Antibody mutations against a MoaD/ThiS family protein

A phenylalanine in a loop is the only aromatic residue at this site on a MoaD/ThiS family protein from Anaerolineaceae. All structures and effects here were computed, and none was confirmed by experiment.

Target: MNKKPVINVRFFSHLKDKAGVDAISMEIAPNSTIADLKQQIIAAYPALDTHLTNILILINSQIAIDEDVIPDDCTVSFMTPIGGG

Starting antibody Fv: VH: DVQLQESGPSLVKPSQTLSLTCSVTGDSISRQEWSWIRKFPGNRLEYMGYVVAYDYTEYNPSLKSRISITRDTSKNQYYLDLNSVTTEDTATYYCANTARGYWGQGTLVTVSA VL: DIVLTQSPATLSVTPGNSVSLSCRASQSVSRVLHWYQQKSHESPRLLIKYASTLESGIPSRFSGSGSGTDFTLSINSVETEDFGMYFCQQDFYWPDTFGGGTKLEIK

In silico complex, binder last:
Amino acid sequence: MNKKPVINVRFFSHLKDKAGVDAISMEIAPNSTIADLKQQIIAAYPALDTHLTNILILINSQIAIDEDVIPDDCTVSFMTPIGGG
Amino acid sequence: DVQLQESGPSLVKPSQTLSLTCSVTGDSISRQEWSWIRKFPGNRLEYMGYVVAYDYTEYNPSLKSRISITRDTSKNQYYLDLNSVTTEDTATYYCANTARGYWGQGTLVTVSA
Amino acid sequence: DIVLTQSPATLSVTPGNSVSLSCRASQSVSRVLHWYQQKSHESPRLLIKYASTLESGIPSRFSGSGSGTDFTLSINSVETEDFGMYFCQQDFYWPDTFGGGTKLEIK
């Protein structure tokens, strides 16, 4: 009950190259949104700054938006369907 | 209650294209990730690829030049096309949403002359 | 690709006894490892996700543990309906991969 949520993040397309990793696990604050996660990721991986807008995002295989709250035990995937490439 | 059902031929000749349909009932396919997975003789499973919103796909690199996964949200169906098959493509093919634990019953496709 | 090695390949057990099945990953997959059961002529059934989270409707005699590279599925007091194949799957790294399976059979 008192554990900080730990989530899994997958990067696809050119985001892998920018991040330098394909996937990471990270602790997040309870009730973090996708927008909050993006800021935490950019702090850890500054090369991703400006590259996390206008991309497809999934939480556990379901489309997500910046306002969505991230649940425990999940995978958030950052993809580039249109122009990231 | 979400159900997935594979359909298509059970026998395909070498060099042809294997084409399968997954029909989904009980949920819309438009906002989720939908996969094809196959099980070879001898129980080895291979995740082939998936399709999601904006027709974005990811394919297993082992199949990338031969595989196409597409969808038709108006029919609530998605599809597998596997080109240039050989006998090594003989397998039971499943459609799935693995994150939610949904699997079709599987369809055996034999590739034989 | 991440290789998942399951052991043993076959496990014979008398109903009522407990068993543990191993899945080892070729590199860390964090906790992103899932367990499936597949009985003859059926599709895979998701048992456990993220190493230890029991899926709704799965009996509590199933449990999972591990992280990184070493994972265990435990079945306490095996029942006759538990015989079949068990697979692990990782989806931390693309492409997702599966283990070769452990066959659980009656002794």
């Amino acid at each position: 009950m008192n554990k900080k949520p730990v989530i899994n993040v997958r990067f696809f397309s050119h985001l892998k190259d920018k991040a330098g990793v394909d996937a990471i696990s990270m602790e997040i604050a309870p009730n973090s949104t996708i927008a909050d996660l993006k800021q935490q990721i950019i702090a850890a991986y500054p090369a991703l700054d400006t590259h996390l807008t206008n991309i497809l995002i999934l939480i556990n295989s379901q489309i997500a938006i910046d306002e969505d709250v991230i649940p425990d035990d999940c995978t958030v995937s950052f993809m580039t369907p249109i122009g990231g490439g | 209650d979400v159900q997935l059902q594979e359909s298509g031929p059970s026998l395909v000749k070498p060099s042809q294209t294997l084409s399968l349909t997954c029909s989904v009932t009980g949920d819309s396919i438009s906002r989720q990730e939908w996969s094809w997975i196959r099980k070879f003789p001898g129980n080895r499973l291979e995740y082939m690829g998936y399709v999601v919103a904006y027709d974005y796909t990811e394919y297993n690199p082992s199949l990338k030049s031969r595989i196409s996964i597409t969808r038709d949200t108006s029919k609530n169906q998605y599809y597998l096309d596997l080109n240039s098959v050989t006998t090594e493509d003989t397998a039971t093919y499943y459609c799935a949403n693995t994150a939610r634990g949904y699997w079709g019953q599987g369809t055996l496709v034999t590739v034989s002359a | 690709d991440i290789v998942l090695t399951q052991s043993p390949a076959t496990l014979s057990v008398t109903p009522g006894n407990s068993v543990s099945l191993s899945c080892r990953a070729s590199q860390s997959v964090s906790r992103v490892l899932h367990w499936y059961q597949q009985k003859s002529h059926e599709s895979p059934r998701l048992l456990i996700k993220y190493a230890s989270t029991l899926e709704s409707g799965i009996p509590s005699r199933f449990s999972g543990s591990g992280s990184g590279t070493d994972f265990t599925l435990s079945i306490n007091s095996v029942e006759t309906e538990d015989f079949g194949m068990y697979f692990c799957q990782q989806d931390f790294y693309w492409p997702d991969t599966f283990g070769g399976g452990t066959k659980l059979e009656i002794k």

Antibody residues are marked HC (heavy chain) or LC (light chain) and numbered sequentially along each chain. Unmarked residues belong to the target.

The first mutant, HC p.Tyr50Leu/p.Tyr54Asp/p.Tyr56Gln, replaced tyrosines that lay against Met79, Leu56 and Thr80. The predicted loss was large. HC Gln56 hydrogen-bonded to the Thr80 backbone, but HC Leu50 and HC Asp54 hardly reached the target, suggesting that this hydrophobic patch needed larger side chains.

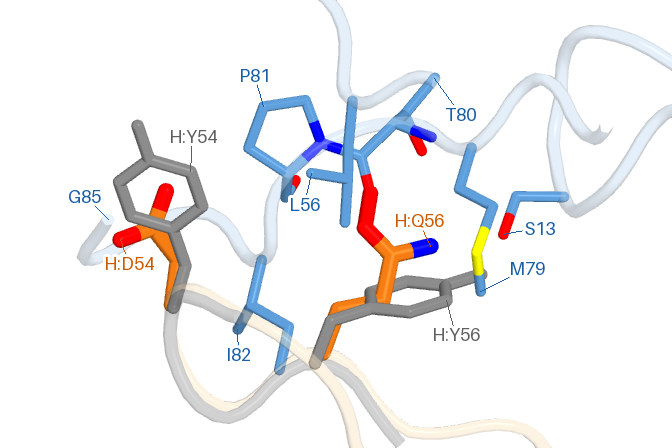
HC p.Tyr54Asp/p.Tyr56Gln near Leu56, Met79 and Thr80, with old side chains gray, new ones orange and target residues blue. Dashes in these pictures mark polar contacts in a single prediction; some don't hold up in repeat predictions, and the text doesn't count them.

LC p.Ser30Tyr/p.Tyr93Arg changed a serine hydrogen-bonded to Asn8 and Ser25 and a tyrosine resting on Asp22 and Ala23. A predicted gain made this the current lead. LC Tyr30 lay against Ser25, LC Arg93 formed a salt bridge with Asp22, and the nearby LC backbone bonded to Asn8. Charge pairing plausibly helped, though neither mutation was tried alone.

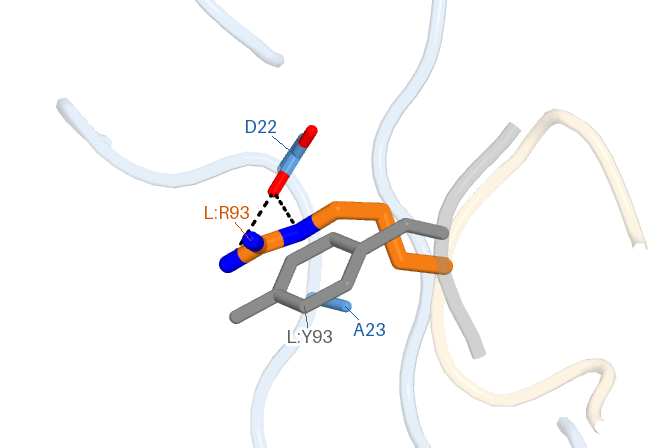
LC p.Tyr93Arg beside Asp22 and Ala23.

In HC p.Arg31Lys/p.Gln32Asp/p.Ala99Glu, the arginine had held Ile63 through backbone and packing contacts, while the others skirted the Ser61 loop. The predicted effect was strongly negative. No reliable pose emerged, leaving the cause uncertain; the uncharged loop may have accommodated the new acids poorly.

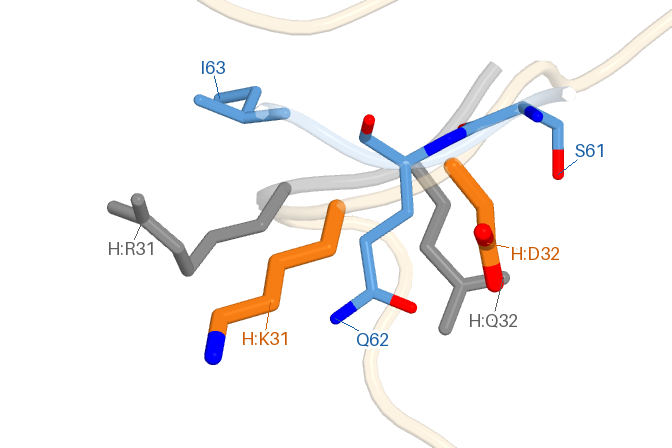
HC p.Arg31Lys/p.Gln32Asp overlaid on the earlier pose, with Ser61, Gln62 and Ile63.

HC p.Arg31Leu/p.Tyr54Phe altered the same Ile63 contact and a tyrosine touching Leu56 and Ile82. A large predicted loss followed. HC Leu31 preserved the Ile63 contacts and HC Phe54 kept Leu56 but not Ile82, while LC Arg93 stopped packing against Asp22. These small shifts did not explain so large an effect.

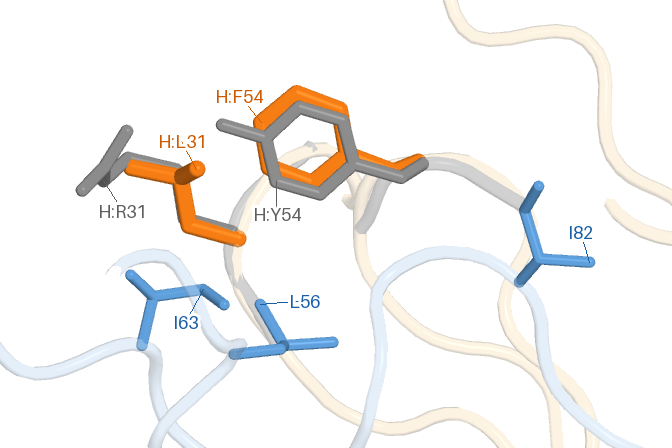
HC p.Arg31Leu/p.Tyr54Phe with Leu56, Ile63 and Ile82.

LC p.Tyr30Thr/p.Tyr50Gln removed one ring from Ser25 and another that covered Asp73 and Cys74 and hydrogen-bonded to Thr75. The result was a steep predicted loss. The complex could not be modelled with confidence, perhaps because smaller polar residues could not replace the rings' surface.

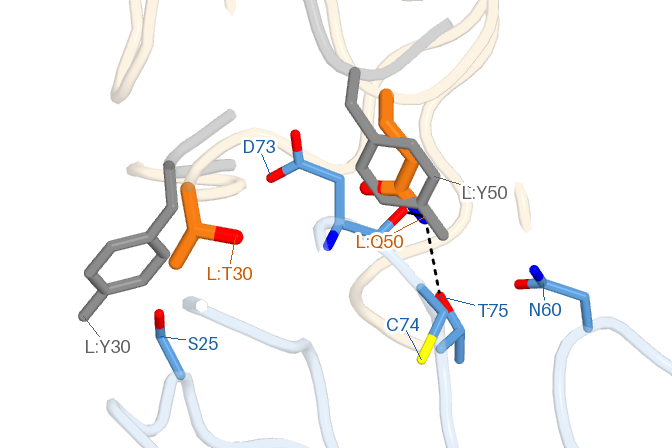
LC p.Tyr30Thr/p.Tyr50Gln near Ser25, Asp73, Cys74 and Thr75.

HC p.Ala53Val/p.Ala99Val enlarged alanines that sat against Ile63 and at the edge of Asn60 and Ser61. The predicted effect was sharply negative. There was no dependable pose, so crowding by the branched side chains remained only a guess.

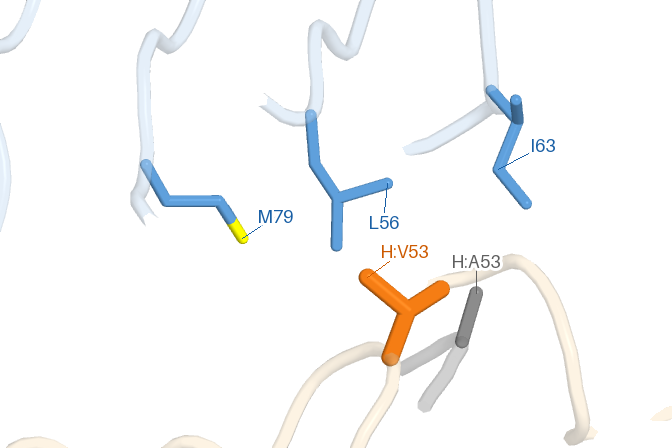
HC p.Ala53Val near Leu56, Ile63 and Met79.

HC p.Arg31Leu/p.Tyr50Phe/p.Ala99Ser changed residues lying on Ile63, on Met79 and just beside Ser61. It brought a predicted gain and became the current lead. HC Leu31 retained Ile63, HC Phe50 reached Phe12 as well as Met79, and HC Ser99 hydrogen-bonded to the side chain and backbone of Ser61. HC Gln32 also bonded to Ser61 and Gln62. Wider nonpolar packing and better polar pairing probably contributed. The leucine's presence here also pointed to HC p.Tyr54Phe as the likelier cause of the earlier loss.

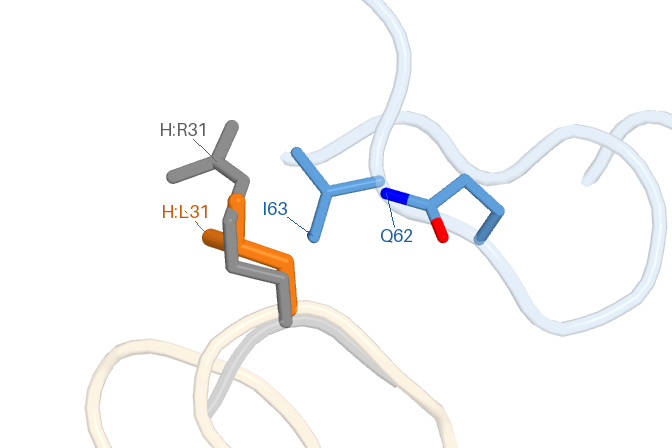
HC p.Arg31Leu beside Gln62 and Ile63.

HC p.Tyr54Val/p.Glu58Val substituted residues in contact with Leu56 and Phe12, respectively. The predicted effect was negative. HC Val58 still met Phe12, but HC Val54 only grazed Leu56 and HC Gln32 lost its bond to Ser61. Valine was probably too short to cover Leu56.

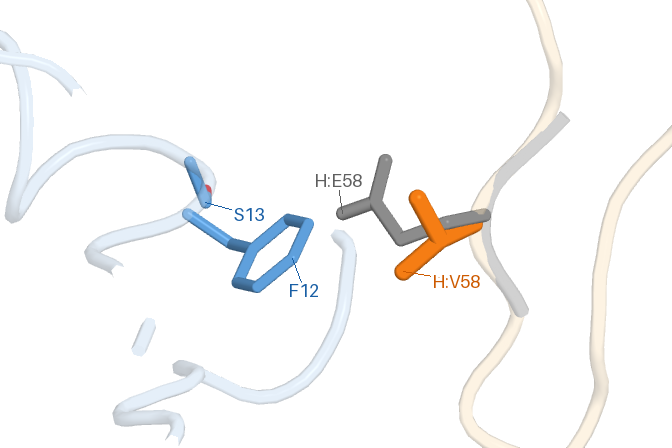
HC p.Glu58Val with Phe12 and Ser13.

HC p.Leu31Asn and LC p.Trp94Met together replaced side chains resting on Ile63 and Phe12. Predicted binding was essentially unchanged, and the current lead stayed. Both contacts survived, HC Asn31 added a backbone bond to Gln62, and HC Val52 slipped off Ile63. HC position 31 may have tolerated asparagine because it bonded through its backbone.

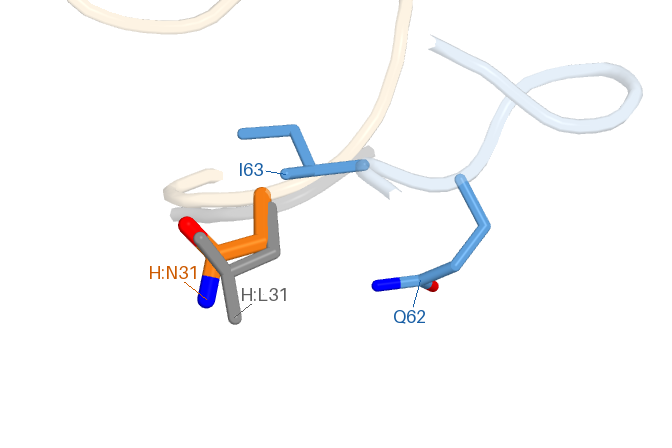
HC p.Leu31Asn beside Gln62 and Ile63.

HC p.Gln32Leu/p.Tyr54Gly came with LC p.Phe92Arg. The glutamine had bonded to Ser61 and Gln62, the tyrosine had covered Leu56, and the phenylalanine had spanned Asn8, Ala23 and Ile24. The predicted loss was severe, with no trustworthy pose. Losing polar and aromatic contacts at once was a plausible cause.

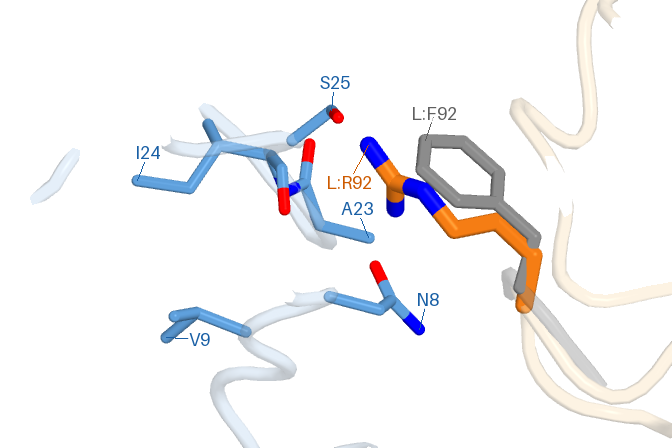
LC p.Phe92Arg overlaid on the earlier pose, with Asn8, Ala23 and Ile24.

HC p.Phe50Trp/p.Tyr54Arg exchanged the ring against Phe12 and Met79 and the ring against Leu56. This gave a large predicted loss and no convincing placement. Tryptophan may have been too bulky, or arginine ill suited to a nonpolar neighbour.

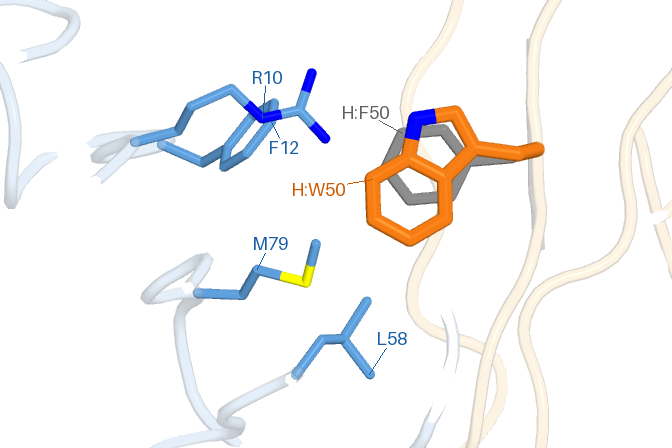
HC p.Phe50Trp overlaid on the earlier pose, with Arg10, Phe12, Leu58 and Met79.

HC p.Leu31Ile/p.Asp55His/p.Glu58Met involved a leucine on Ile63, an aspartate without a lasting target contact, and a glutamate on Phe12. The predicted effect was strongly negative. The mutated positions kept their partners, yet HC Gln32 lost its bond to Ser61, HC Ala53 left Ile63 and HC Tyr54 left Leu56. The damage seemed indirect, possibly through shifted loops.

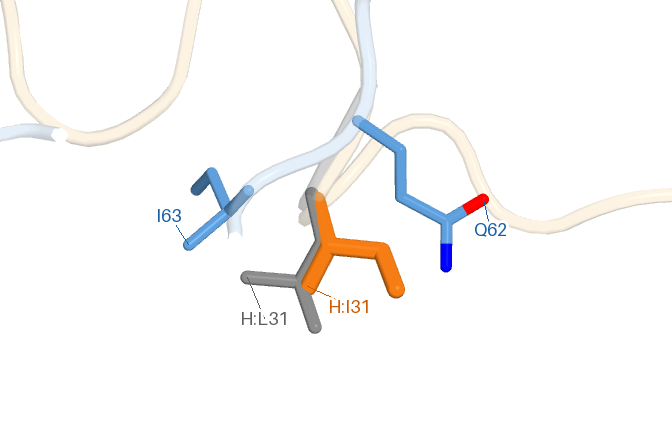
HC p.Leu31Ile beside Gln62 and Ile63.

LC p.Tyr50Thr/p.Thr53Asp changed the tyrosine that bonded to Asn60 and Thr75 and covered Asp73 and Cys74, along with a threonine brushing Asp73. A predicted loss resulted. LC Thr50 retained only Asp73, and LC Asp53 put a negative charge near that same acid. Missing hydrogen bonds and repulsion could both have mattered.

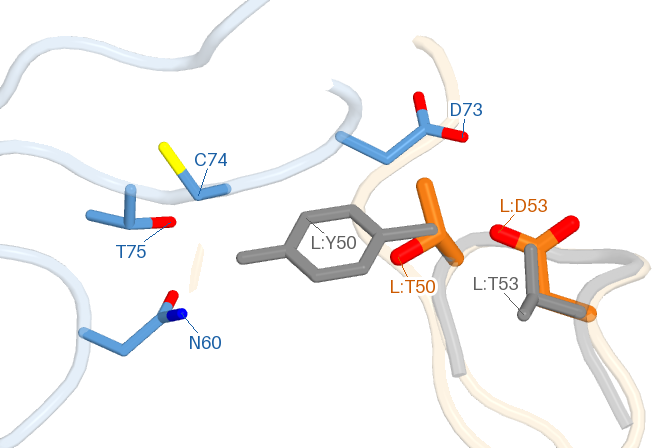
LC p.Tyr50Thr/p.Thr53Asp with Asn60, Asp73, Cys74 and Thr75.

HC p.Glu33Leu and LC p.Asp91Gly removed an acid lying against Leu58 and Ser61 and another only just touching Asn8 and Arg10. The predicted effect was positive, and the pair entered the current lead. HC Leu33 kept the packing and the backbone bond to Ser61, while the LC Gly91 backbone bonded to Asn8. Shedding charges that formed no salt bridge with the target probably eased burial, especially beside Leu58.

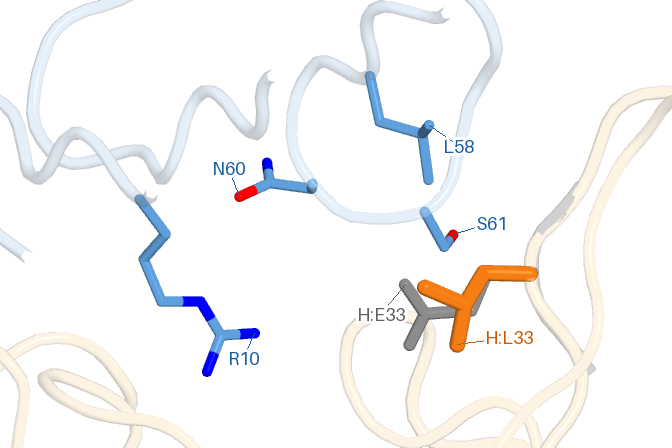
HC p.Glu33Leu among Arg10, Leu58, Asn60 and Ser61.

HC p.Arg100Gly was combined with LC p.Arg31Pro/p.Tyr50Arg. The HC arginine had grazed Ser61, the LC arginine had paired with Asp73, and the tyrosine had engaged Asn60 and Asp73 through Thr75. The outcome was a predicted loss. LC Arg50 took over the salt bridge and bonded to Asn8 and Thr75, but not Asn60. LC Pro31 made little contact, HC Gly100 made none that lasted, and HC Gln32 released Ser61 and Gln62. The new bonds apparently did not compensate.

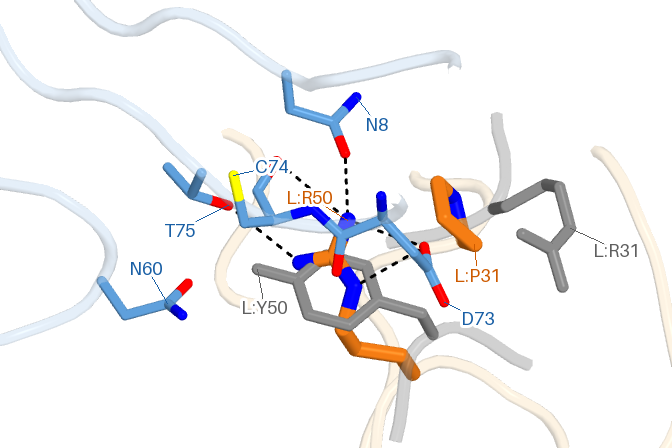
LC p.Arg31Pro/p.Tyr50Arg with Asn8, Asn60, Asp73, Cys74 and Thr75.

The best design carried HC p.Arg31Leu/p.Glu33Leu/p.Tyr50Phe/p.Ala99Ser and LC p.Ser30Tyr/p.Asp91Gly/p.Tyr93Arg. It had a confidently modelled interface and a large predicted gain over the start.

Final sequence: VH: DVQLQESGPSLVKPSQTLSLTCSVTGDSISLQLWSWIRKFPGNRLEYMGFVVAYDYTEYNPSLKSRISITRDTSKNQYYLDLNSVTTEDTATYYCANTSRGYWGQGTLVTVSA VL: DIVLTQSPATLSVTPGNSVSLSCRASQSVYRVLHWYQQKSHESPRLLIKYASTLESGIPSRFSGSGSGTDFTLSINSVETEDFGMYFCQQGFRWPDTFGGGTKLEIK

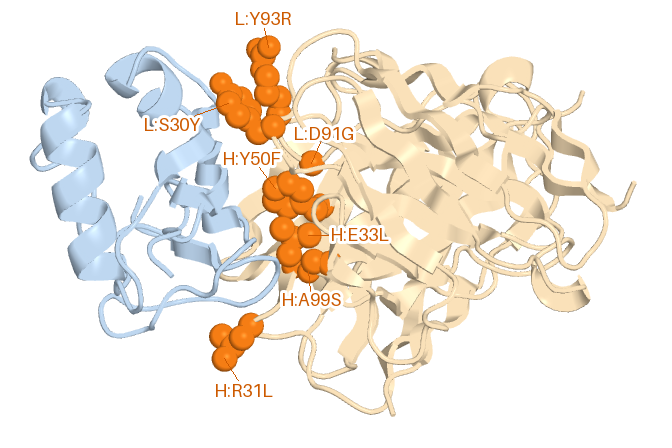
The final complex, with the target pale blue, the antibody pale orange and side chains that differ from the start as orange spheres.

Although mutations were only tried in groups, the predictions favored a consistent pattern. The hydrophobic patch of Phe12, Leu56, Leu58 and Met79 was best met by HC Leu33, HC Phe50, HC Tyr54 and HC Tyr56, with LC Trp94 or possibly methionine on Phe12. The loop from Ser61 to Ile63 suited backbone bonds from HC positions 31 and 33, neutral polar side chains at HC Gln32 and HC Ser99, and a small HC Ala53. LC Tyr30, LC Tyr50 and LC Phe92 supplied rings over Ser25, Cys74 and Ile24, respectively, while Asn8 took backbone bonds from LC Gly91 and LC Phe92. Opposite charges were favored at Asp22 (LC Arg93), Asp73 (LC Arg31) and Arg10 (LC Asp96). The predictions argued against replacing HC Tyr54 or LC Tyr50, enlarging HC Ala53 or HC Phe50, and adding acids beside Asp73 or the Ser61 loop.